Side-chain variants of an antibody Fv against a bacterial protein

The target was a bacterial protein annotated as "RNA signal recognition particle 4.5S RNA". Its binding site combined a largely hydrophobic surface of helices and strands with neighbouring charged residues.

Target sequence: MAYVDGFLLPVPTKNLAAYRKVSRQAGKIWMEYGALAYTECVADDLDDERRAMFARSVKLKPDETLVFSWILYKSRAERNRINKKVTADPRLKAPEAMPFDMKRMVWGGFKTLVQL

Starting Fv: VH: QVQLVQSGAEVKKPGASVKVSCKASGYTFTDYYYNWMRQAPGQGLEWMGWIRAYDGDTKYADKFQGRVTFTLDTSISTAYMELSRLRSDDTAVYYCARDPSTKLYFDYWGQGTLVTVSS VL: DVVMTQSPLSLPVTLGQPASISCRSSQSVPNFHGLTYLHWYLQKPGQSPQLLIYKVSNRFSGVPDRFSGSGSGTDFTLKISRVEAEDVGVYYCMQMSPLTDTFGQGTKLEIK

Computed backbone of the complex, before any changes:
Amino acid sequence: MAYVDGFLLPVPTKNLAAYRKVSRQAGKIWMEYGALAYTECVADDLDDERRAMFARSVKLKPDETLVFSWILYKSRAERNRINKKVTADPRLKAPEAMPFDMKRMVWGGFKTLVQL
Amino acid sequence: QVQLVQSGAEVKKPGASVKVSCKASGYTFTDYYYNWMRQAPGQGLEWMGWIRAYDGDTKYADKFQGRVTFTLDTSISTAYMELSRLRSDDTAVYYCARDPSTKLYFDYWGQGTLVTVSS
Amino acid sequence: DVVMTQSPLSLPVTLGQPASISCRSSQSVPNFHGLTYLHWYLQKPGQSPQLLIYKVSNRFSGVPDRFSGSGSGTDFTLKISRVEAEDVGVYYCMQMSPLTDTFGQGTKLEIK
């Protein structure tokens, strides 16, 4: 049964280019180890109320952009296997400063309930 | 120059509370997480939790949940740690340290505050 | 919670010889983008801890190049290529995650 890691995170708008670089490198490695999809999206079409609801969960600052992301896996077992391999891969090195505050990120694993 | 200066040593009886201060200078106080650690005599470092300076949100280590409270006074750039219902095994040096929000490490530490709990 | 286990807990070393300290986490450090927040601190006698190595392998400002860090997944190592008298103290590995931060038990390095 397909499995998803979902993420919502605050990225300083001035850091979006640096974030994309980190995201692209990480995403390529996740896909190499067998993830089915790796997608990261910036907030676009949100009215003020809906934007505020998302912003509260990550304590979004005025100079930050919301990013919504997910990684799709074949199963929970595959997600666990892939995550172990990715976190052990020596090609991934943290930049000196992350382009966002990782402690404000919210995320978790989700089982597929419906897939059409 | 970046500094974290903690309050002086304290002697407490079992059952009392202690409040340790950590005053920051030389930088923008609200850009950081303030972490609290302790070190019992002859023992290793133990993480107690953090407070996020810009919104006051907290995280407490499970061991201290319900006994420890972190607070801030941003007008004087000071973080506080209060530990209640003290026991003799709470005798330790207590440290504050700052964490730059995007770097996730402790680059500067306070000098430590000895809290002695004895009858 | 993540448990960080160091070995050895006591490390007597002859001056000028290499030293190696191991740190193992009970589970992979959870992260997005595959990044690992594993750090090494040194507490010299009578002092507050000081940062040596951040994010596995990066030396903090002012740290001599005889210190190096390595590792991935759950297994991490701090190496000192030639121990000097000023290296005496207790070395701690530490992991940071969005949920919890955890220190290892410490490794006391002494000159024998």
């Amino acid at each position: 049964m397909a499995y998803v890691d979902g993420f919502l995170l605050p990225v300083p708008t001035k850091n979006l280019a640096a974030y994309r670089k980190v995201s692209r490198q990480a995403g390529k490695i996740w896909m190499e180890y067998g993830a089915l999809a790796y997608t990261e999206c910036v907030a676009d079409d949100l009215d003020d109320e809906r934007r505020a609801m998302f912003a509260r969960s990550v304590k979004l600052k005025p100079d930050e952009t919301l990013v919504f992301s997910w990684i799709l896996y074949k199963s929970r077992a595959e997600r666990n296997r892939i995550n172990k391999k990715v976190t052990a891969d020596p090609r991934l090195k943290a930049p000196e400063a992350m382009p966002f505050d990782m402690k404000r990120m919210v995320w978790g694993g989700f089982k597929t309930l419906v897939q059409l | 120059q970046v500094q974290l200066v903690q309050s002086g040593a304290e002697v407490k009886k079992p059952g009392a509370s202690v409040k340790v201060s950590c005053k920051a200078s030389g930088y923008t106080f609200t850009d950081y997480y303030y972490n609290w650690m302790r070190q019992a005599p002859g023992q290793g470092l133990e993480w107690m939790g953090w407070i996020r300076a810009y919104d006051g949100d907290t995280k407490y280590a499970d061991k201290f949940q319900g006994r420890v409270t972190f607070t801030l006074d941003t007008s004087i750039s000071t973080a506080y740690m209060e530990l209640s219902r003290l026991r003799s095994d709470d005798t330790a040096v207590y440290y504050c340290a700052r964490d730059p929000s995007t770097k996730l490490y402790f680059d500067y530490w306070g000098q430590g505050t000895l809290v002695t709990v004895s009858s | 919670d993540v448990v960080m286990t160091q070995s050895p807990l006591s490390l007597p070393v002859t001056l000028g010889q290499p030293a190696s300290i191991s740190c193992r986490s009970s589970q992979s450090v959870p992260n997005f983008h595959g990044l690992t927040y594993l750090h090494w601190y040194l507490q010299k006698p009578g002092q507050s801890p000081q940062l040596l190595i951040y994010k596995v392998s990066n030396r903090f400002s002012g740290v001599p190049d005889r210190f190096s860090g390595s590792g991935s997944g759950t297994d991490f190592t701090l190496k000192i290529s030639r121990v000097e008298a000023e290296d005496v103290g207790v070395y701690y590995c530490m992991q940071m995650s969005p949920l919890t931060d955890t220190f290892g038990q410490g490794t006391k390095l002494e000159i024998k």

All structures and mutational effects were obtained by computation, not by experiment. Numbering is sequential along each chain. Binder residues carry the prefix VH or VL, and unprefixed residues belong to the target. Each variant was compared with the parent sequence, the best design at that stage.

The first variant combined VH R52D with VL D101Q. VH Arg52 had rested against Arg104, and VL Asp101 had formed a salt bridge with Lys103. Against the target, the variant was predicted to perform on par with the parent sequence, which was retained. VH Asp52 paired with Lys59 but lay near the like charge of Asp101. VL Gln101 only grazed Lys103, which paired with VH Asp99 instead, perhaps compensating.

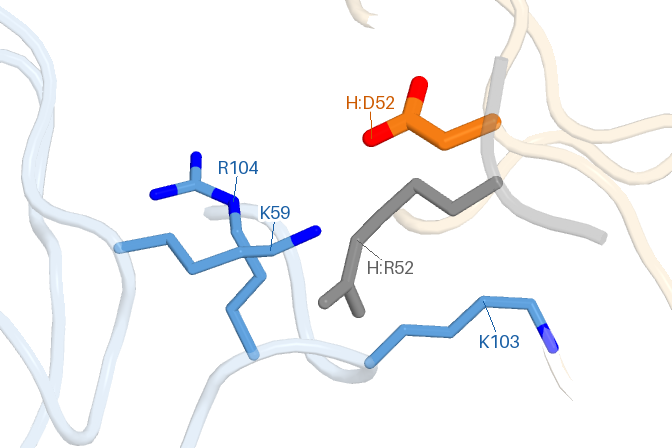
VH R52D, with the old side chain gray, the new one orange, and target Lys59, Lys103 and Arg104 blue. These views use one predicted model apiece and draw its polar contacts as dashes; a bond that most other predictions lack is treated as absent in the text.

VH W50Q and VH S101R replaced a tryptophan that brushed Lys103 and a serine lying against Asp101. Their predicted effect on binding was a large reduction, and both were discarded. No reliable pose emerged, so contacts could not explain the loss.

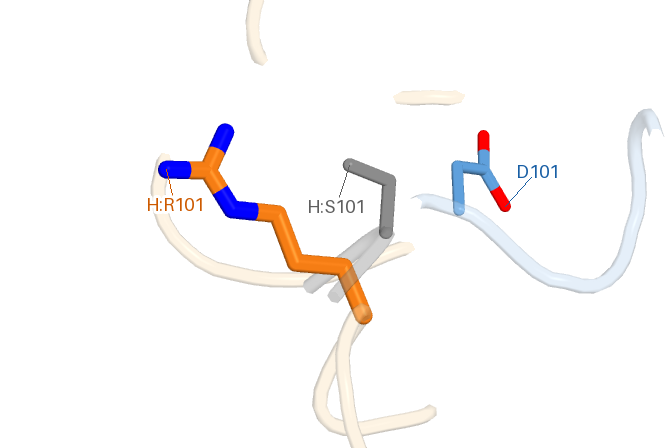
VH S101R beside target Asp101.

VL H33F was paired with VL D101G, which removed the acid facing Lys103. The histidine had hydrogen-bonded to Tyr19, Tyr38 and Glu40. The modelled binding was about as strong as in the parent sequence, which stayed unchanged. VL Phe33 kept the helix contacts from Tyr19 to Ala26 and added Met98 and Phe100, so nonpolar packing may have offset the lost hydrogen bonds. VH Asp99 again took up Lys103.

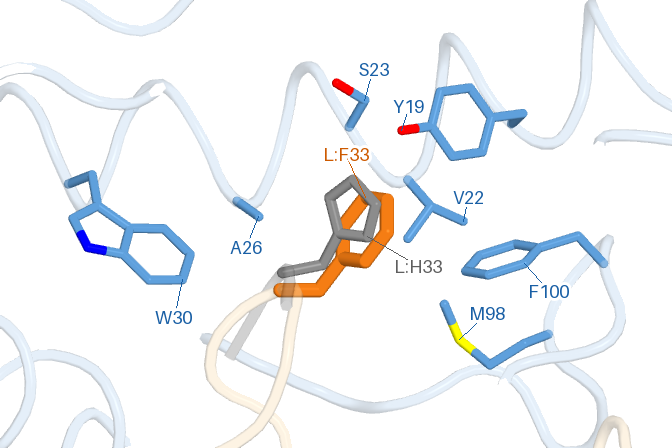
VL H33F among target Tyr19, Val22, Ser23, Ala26, Met98 and Phe100.

VH Y54Q and VL Y54N removed two tyrosines, the first touching Lys61 and hydrogen-bonding to Arg104, the second touching Glu96. The variant was predicted to perform much like the parent sequence and was not kept. VH Gln54 held only Lys61, and VL Asn54 scarcely reached Glu96, suggesting that neither ring was essential.

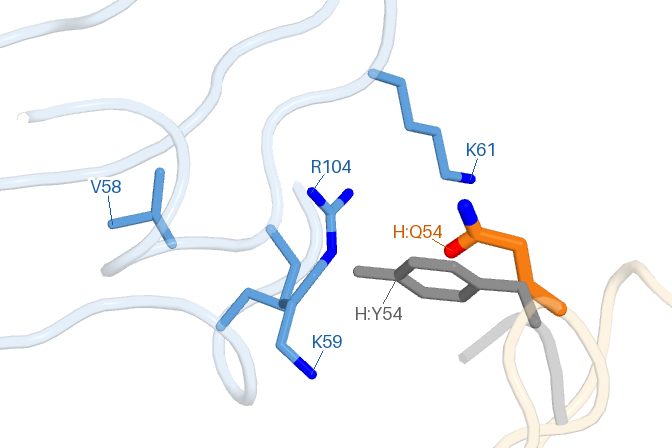
VH Y54Q near target Lys59, Lys61 and Arg104.

VL Y54F and VL D101R changed the tyrosine beside Glu96 and the aspartate paired with Lys103. The computed effect on binding was a reduction, so the parent sequence stood. VL Phe54 still met Glu96, whereas VL Arg101 put a positive charge near Lys103. Since glutamine and glycine had been tolerated there, repulsion was the likely cause.

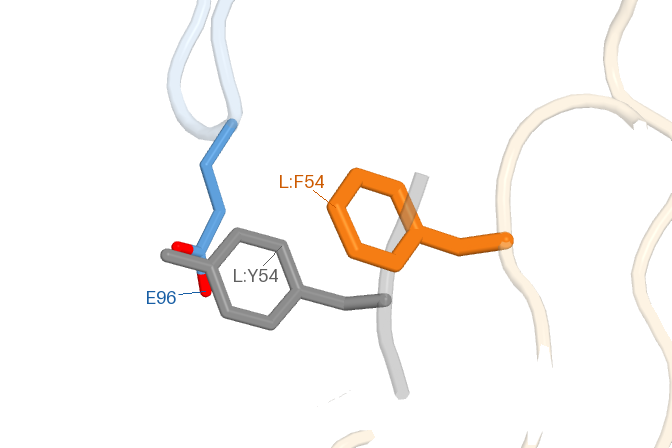
VL Y54F beside target Glu96.

VL S28R lengthened a side chain that had just reached Thr87. Predicted binding was about as strong as before, and the serine was retained. The arginine hydrogen-bonded to Thr87 and the Lys84 backbone, gains possibly cancelled by the cost of immobilising a flexible side chain.

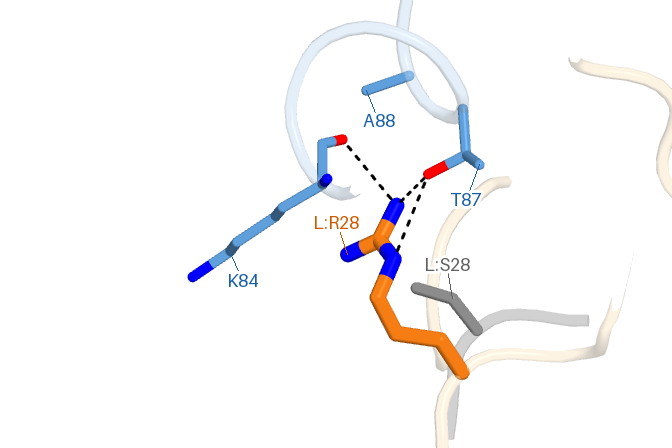
VL S28R near target Lys84, Thr87 and Ala88.

VH R52W and VH L104F replaced the arginine against Arg104 and a leucine against Met102 and Lys103. This variant was predicted to perform far worse than the parent sequence and was dropped. VH Phe104 kept the leucine's partners, but VH Trp52 made only glancing contacts and VH Tyr54 lost Arg104. Either bulky ring might have disturbed the fit.

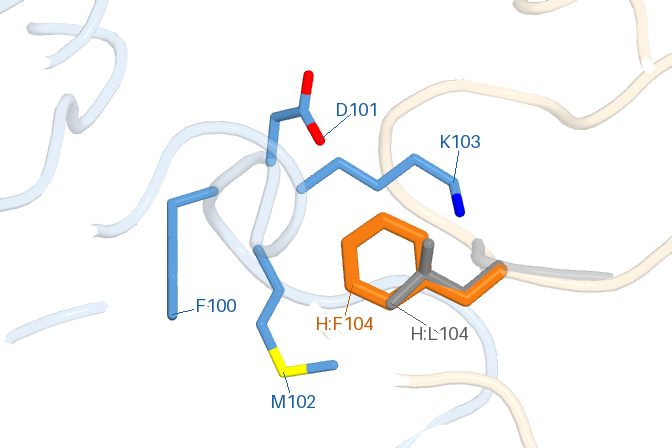
VH L104F with target Phe100, Asp101, Met102 and Lys103.

VH R52K altered the same arginine, while VH D99E extended an aspartate that had hardly reached Lys103. The predicted effect was a reduction in binding, and the pair was rejected. VH Glu99 formed a salt bridge with Lys103. VH Lys52 paired with Asp101 but approached Lys61 and Arg104, and VH Tyr54 again lost Arg104. The repulsion and lost contacts may have outweighed the new bridges.

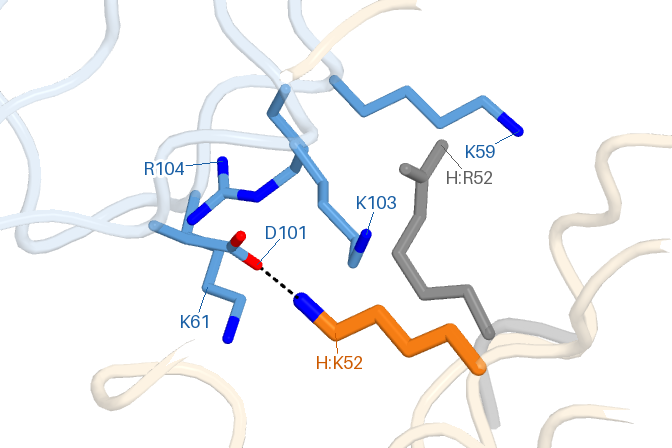
VH R52K among target Lys59, Lys61, Asp101, Lys103 and Arg104.

VH K103D and VL Y37R changed residues lying against Ala97 and Met102, respectively. Modelled binding was weaker than in the parent sequence, and neither was kept. Both contacts persisted, but hydrogen bonds from VL Lys55 to Pro95 and from VL Ser97 to Lys103 disappeared. An acid near Glu96, or a charge against nonpolar Met102, could have been responsible.

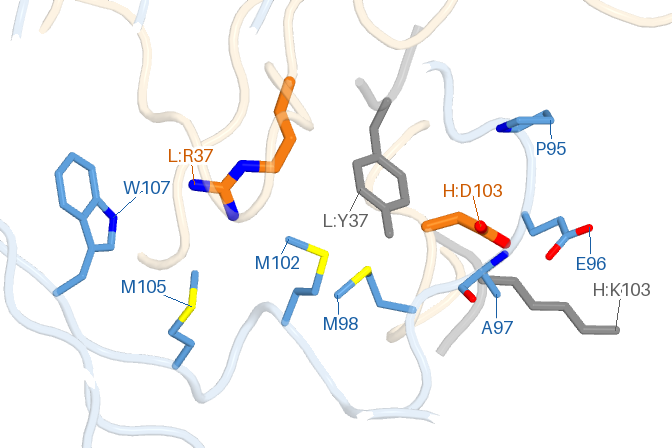
VH K103D and VL Y37R with target Pro95, Glu96, Ala97 and Met102.

VH P100D replaced a proline with no stable target contact, and VL L35F a leucine touching Ala94 and Met98. The variant was predicted to perform better and became the parent sequence. VL Phe35 kept both contacts and added Val22, Leu92, Lys93 and Pro95, probably filling this mostly nonpolar surface more completely. VH Asp100 made no stable contact, but neighbouring VH Ser101 gained a backbone hydrogen bond with Met102, so either mutation could have contributed.

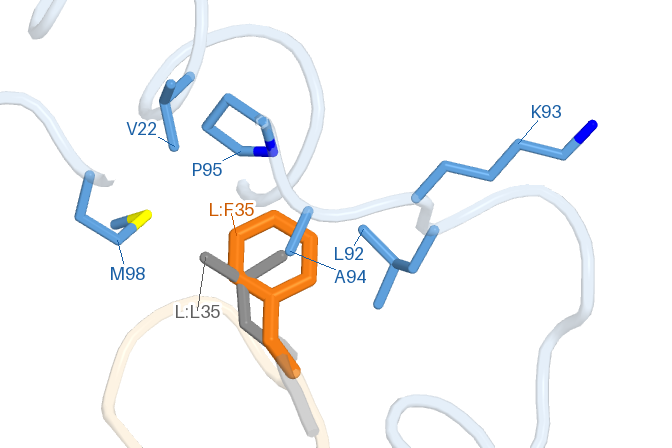
VL L35F among target Val22, Leu92, Lys93, Ala94, Pro95 and Met98.

On this background, VL H33F was combined with VL S97G. The histidine had hydrogen-bonded to Tyr19 and Glu40, and the serine's backbone to Lys103. The computed effect on binding was neutral, and neither was adopted. VL Phe33 lay against Tyr19, Val22 and Met98, while VL Gly97 only skimmed Lys103. Ring packing again seemed able to stand in for the histidine's hydrogen bonds.

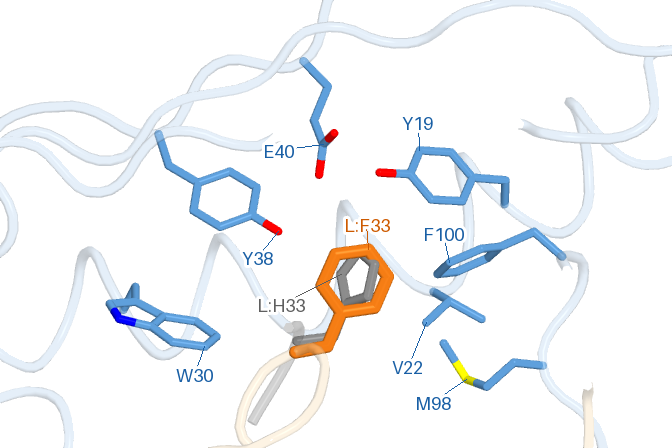
VL H33F with target Tyr19, Val22, Tyr38, Glu40 and Met98.

VL P30F replaced a proline that had made no lasting contact with the target. Predicted binding was stronger than in the parent sequence, and the mutation was carried forward. VL Phe30 settled against Met102, Met105 and Trp107, while VL Phe32 lost Tyr38, Glu40 and Ser69. The gain belonged to this single mutation and probably came from burying a hydrophobic patch, although removing proline may also have freed the loop.

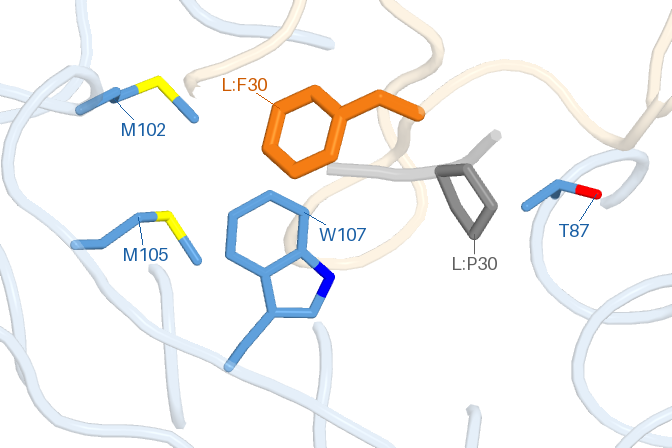
VL P30F near target Thr87, Met102, Met105 and Trp107.

VH D99E was next combined with VL M96S; both original residues had only brushed Lys103. The variant was predicted to outperform the parent sequence and replaced it. VH Glu99 formed a salt bridge with Lys103 in place of VL Asp101, VH Lys103 paired with Glu96, and VL Ser96 made no stable contact. Glutamate's extra reach may have helped, but its earlier result alongside VH R52K showed that this bridge did not guarantee a gain.

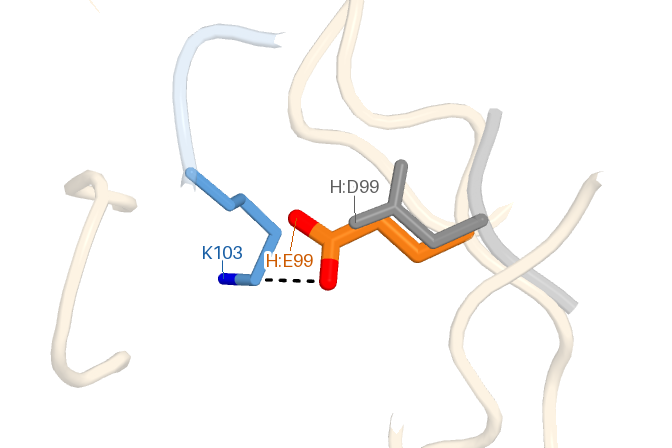
VH D99E beside target Lys103.

VL F30I and VL F32I removed two rings. The first had covered Met102, Met105 and Trp107, and the second a surface including Phe7, Leu9, Tyr19, Met98 and Phe100. The predicted effect on binding was a reduction, so both phenylalanines stayed. VL Ile30 moved to Arg79 and Asn83, while VL Ile32 kept Phe7 and Leu9 but shifted toward Tyr38 and Glu40. The smaller, branched side chains apparently could not hold the loop on the methionine-rich patch.

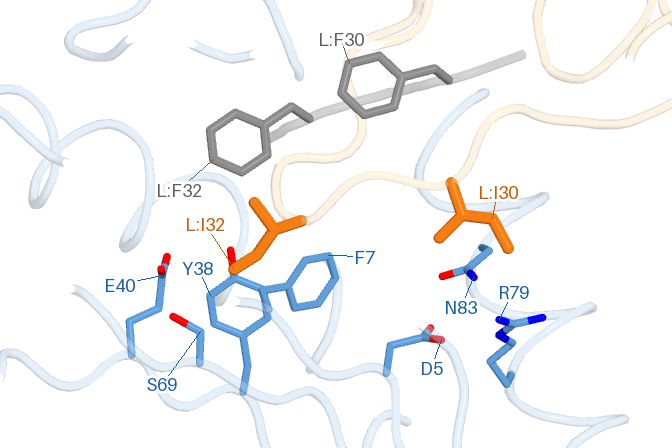
VL F30I and VL F32I, with the old binder laid onto the new pose, near target Phe7, Tyr38, Glu40, Arg79 and Asn83.

The best design carried VH D99E, VH P100D, VL P30F, VL L35F and VL M96S. It was predicted to bind far better than the starting Fv, with a confidently modelled interface.

Final Fv: VH: QVQLVQSGAEVKKPGASVKVSCKASGYTFTDYYYNWMRQAPGQGLEWMGWIRAYDGDTKYADKFQGRVTFTLDTSISTAYMELSRLRSDDTAVYYCAREDSTKLYFDYWGQGTLVTVSS VL: DVVMTQSPLSLPVTLGQPASISCRSSQSVFNFHGFTYLHWYLQKPGQSPQLLIYKVSNRFSGVPDRFSGSGSGTDFTLKISRVEAEDVGVYYCMQSSPLTDTFGQGTKLEIK

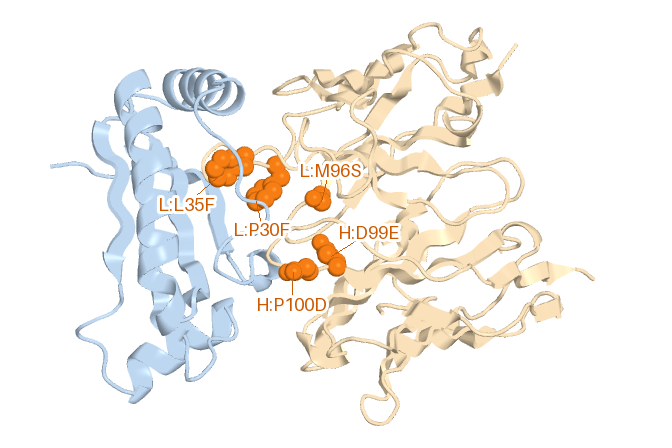
The final complex, with the target pale blue, the binder pale orange and the mutated side chains as orange spheres.

For this target, the predictions favoured an aromatic first light-chain loop on the hydrophobic surface, with phenylalanine at VL 30, 32 and 35 and histidine or phenylalanine at VL 33. In the preferred design, VH Ser101 and VH Thr102 made backbone hydrogen bonds with Met102 and Met98, flanked by complementary charges: VH Glu99 facing Lys103 and VH Lys103 facing Glu96. Extra polar contacts at VL 28 brought no predicted benefit. The changes to avoid, each tested only in a pair, were arginine at VL 37, VL 101 or VH 101, lysine or tryptophan at VH 52, glutamine at VH 50, aspartate at VH 103, phenylalanine at VH 104, and isoleucine at VL 30 and 32.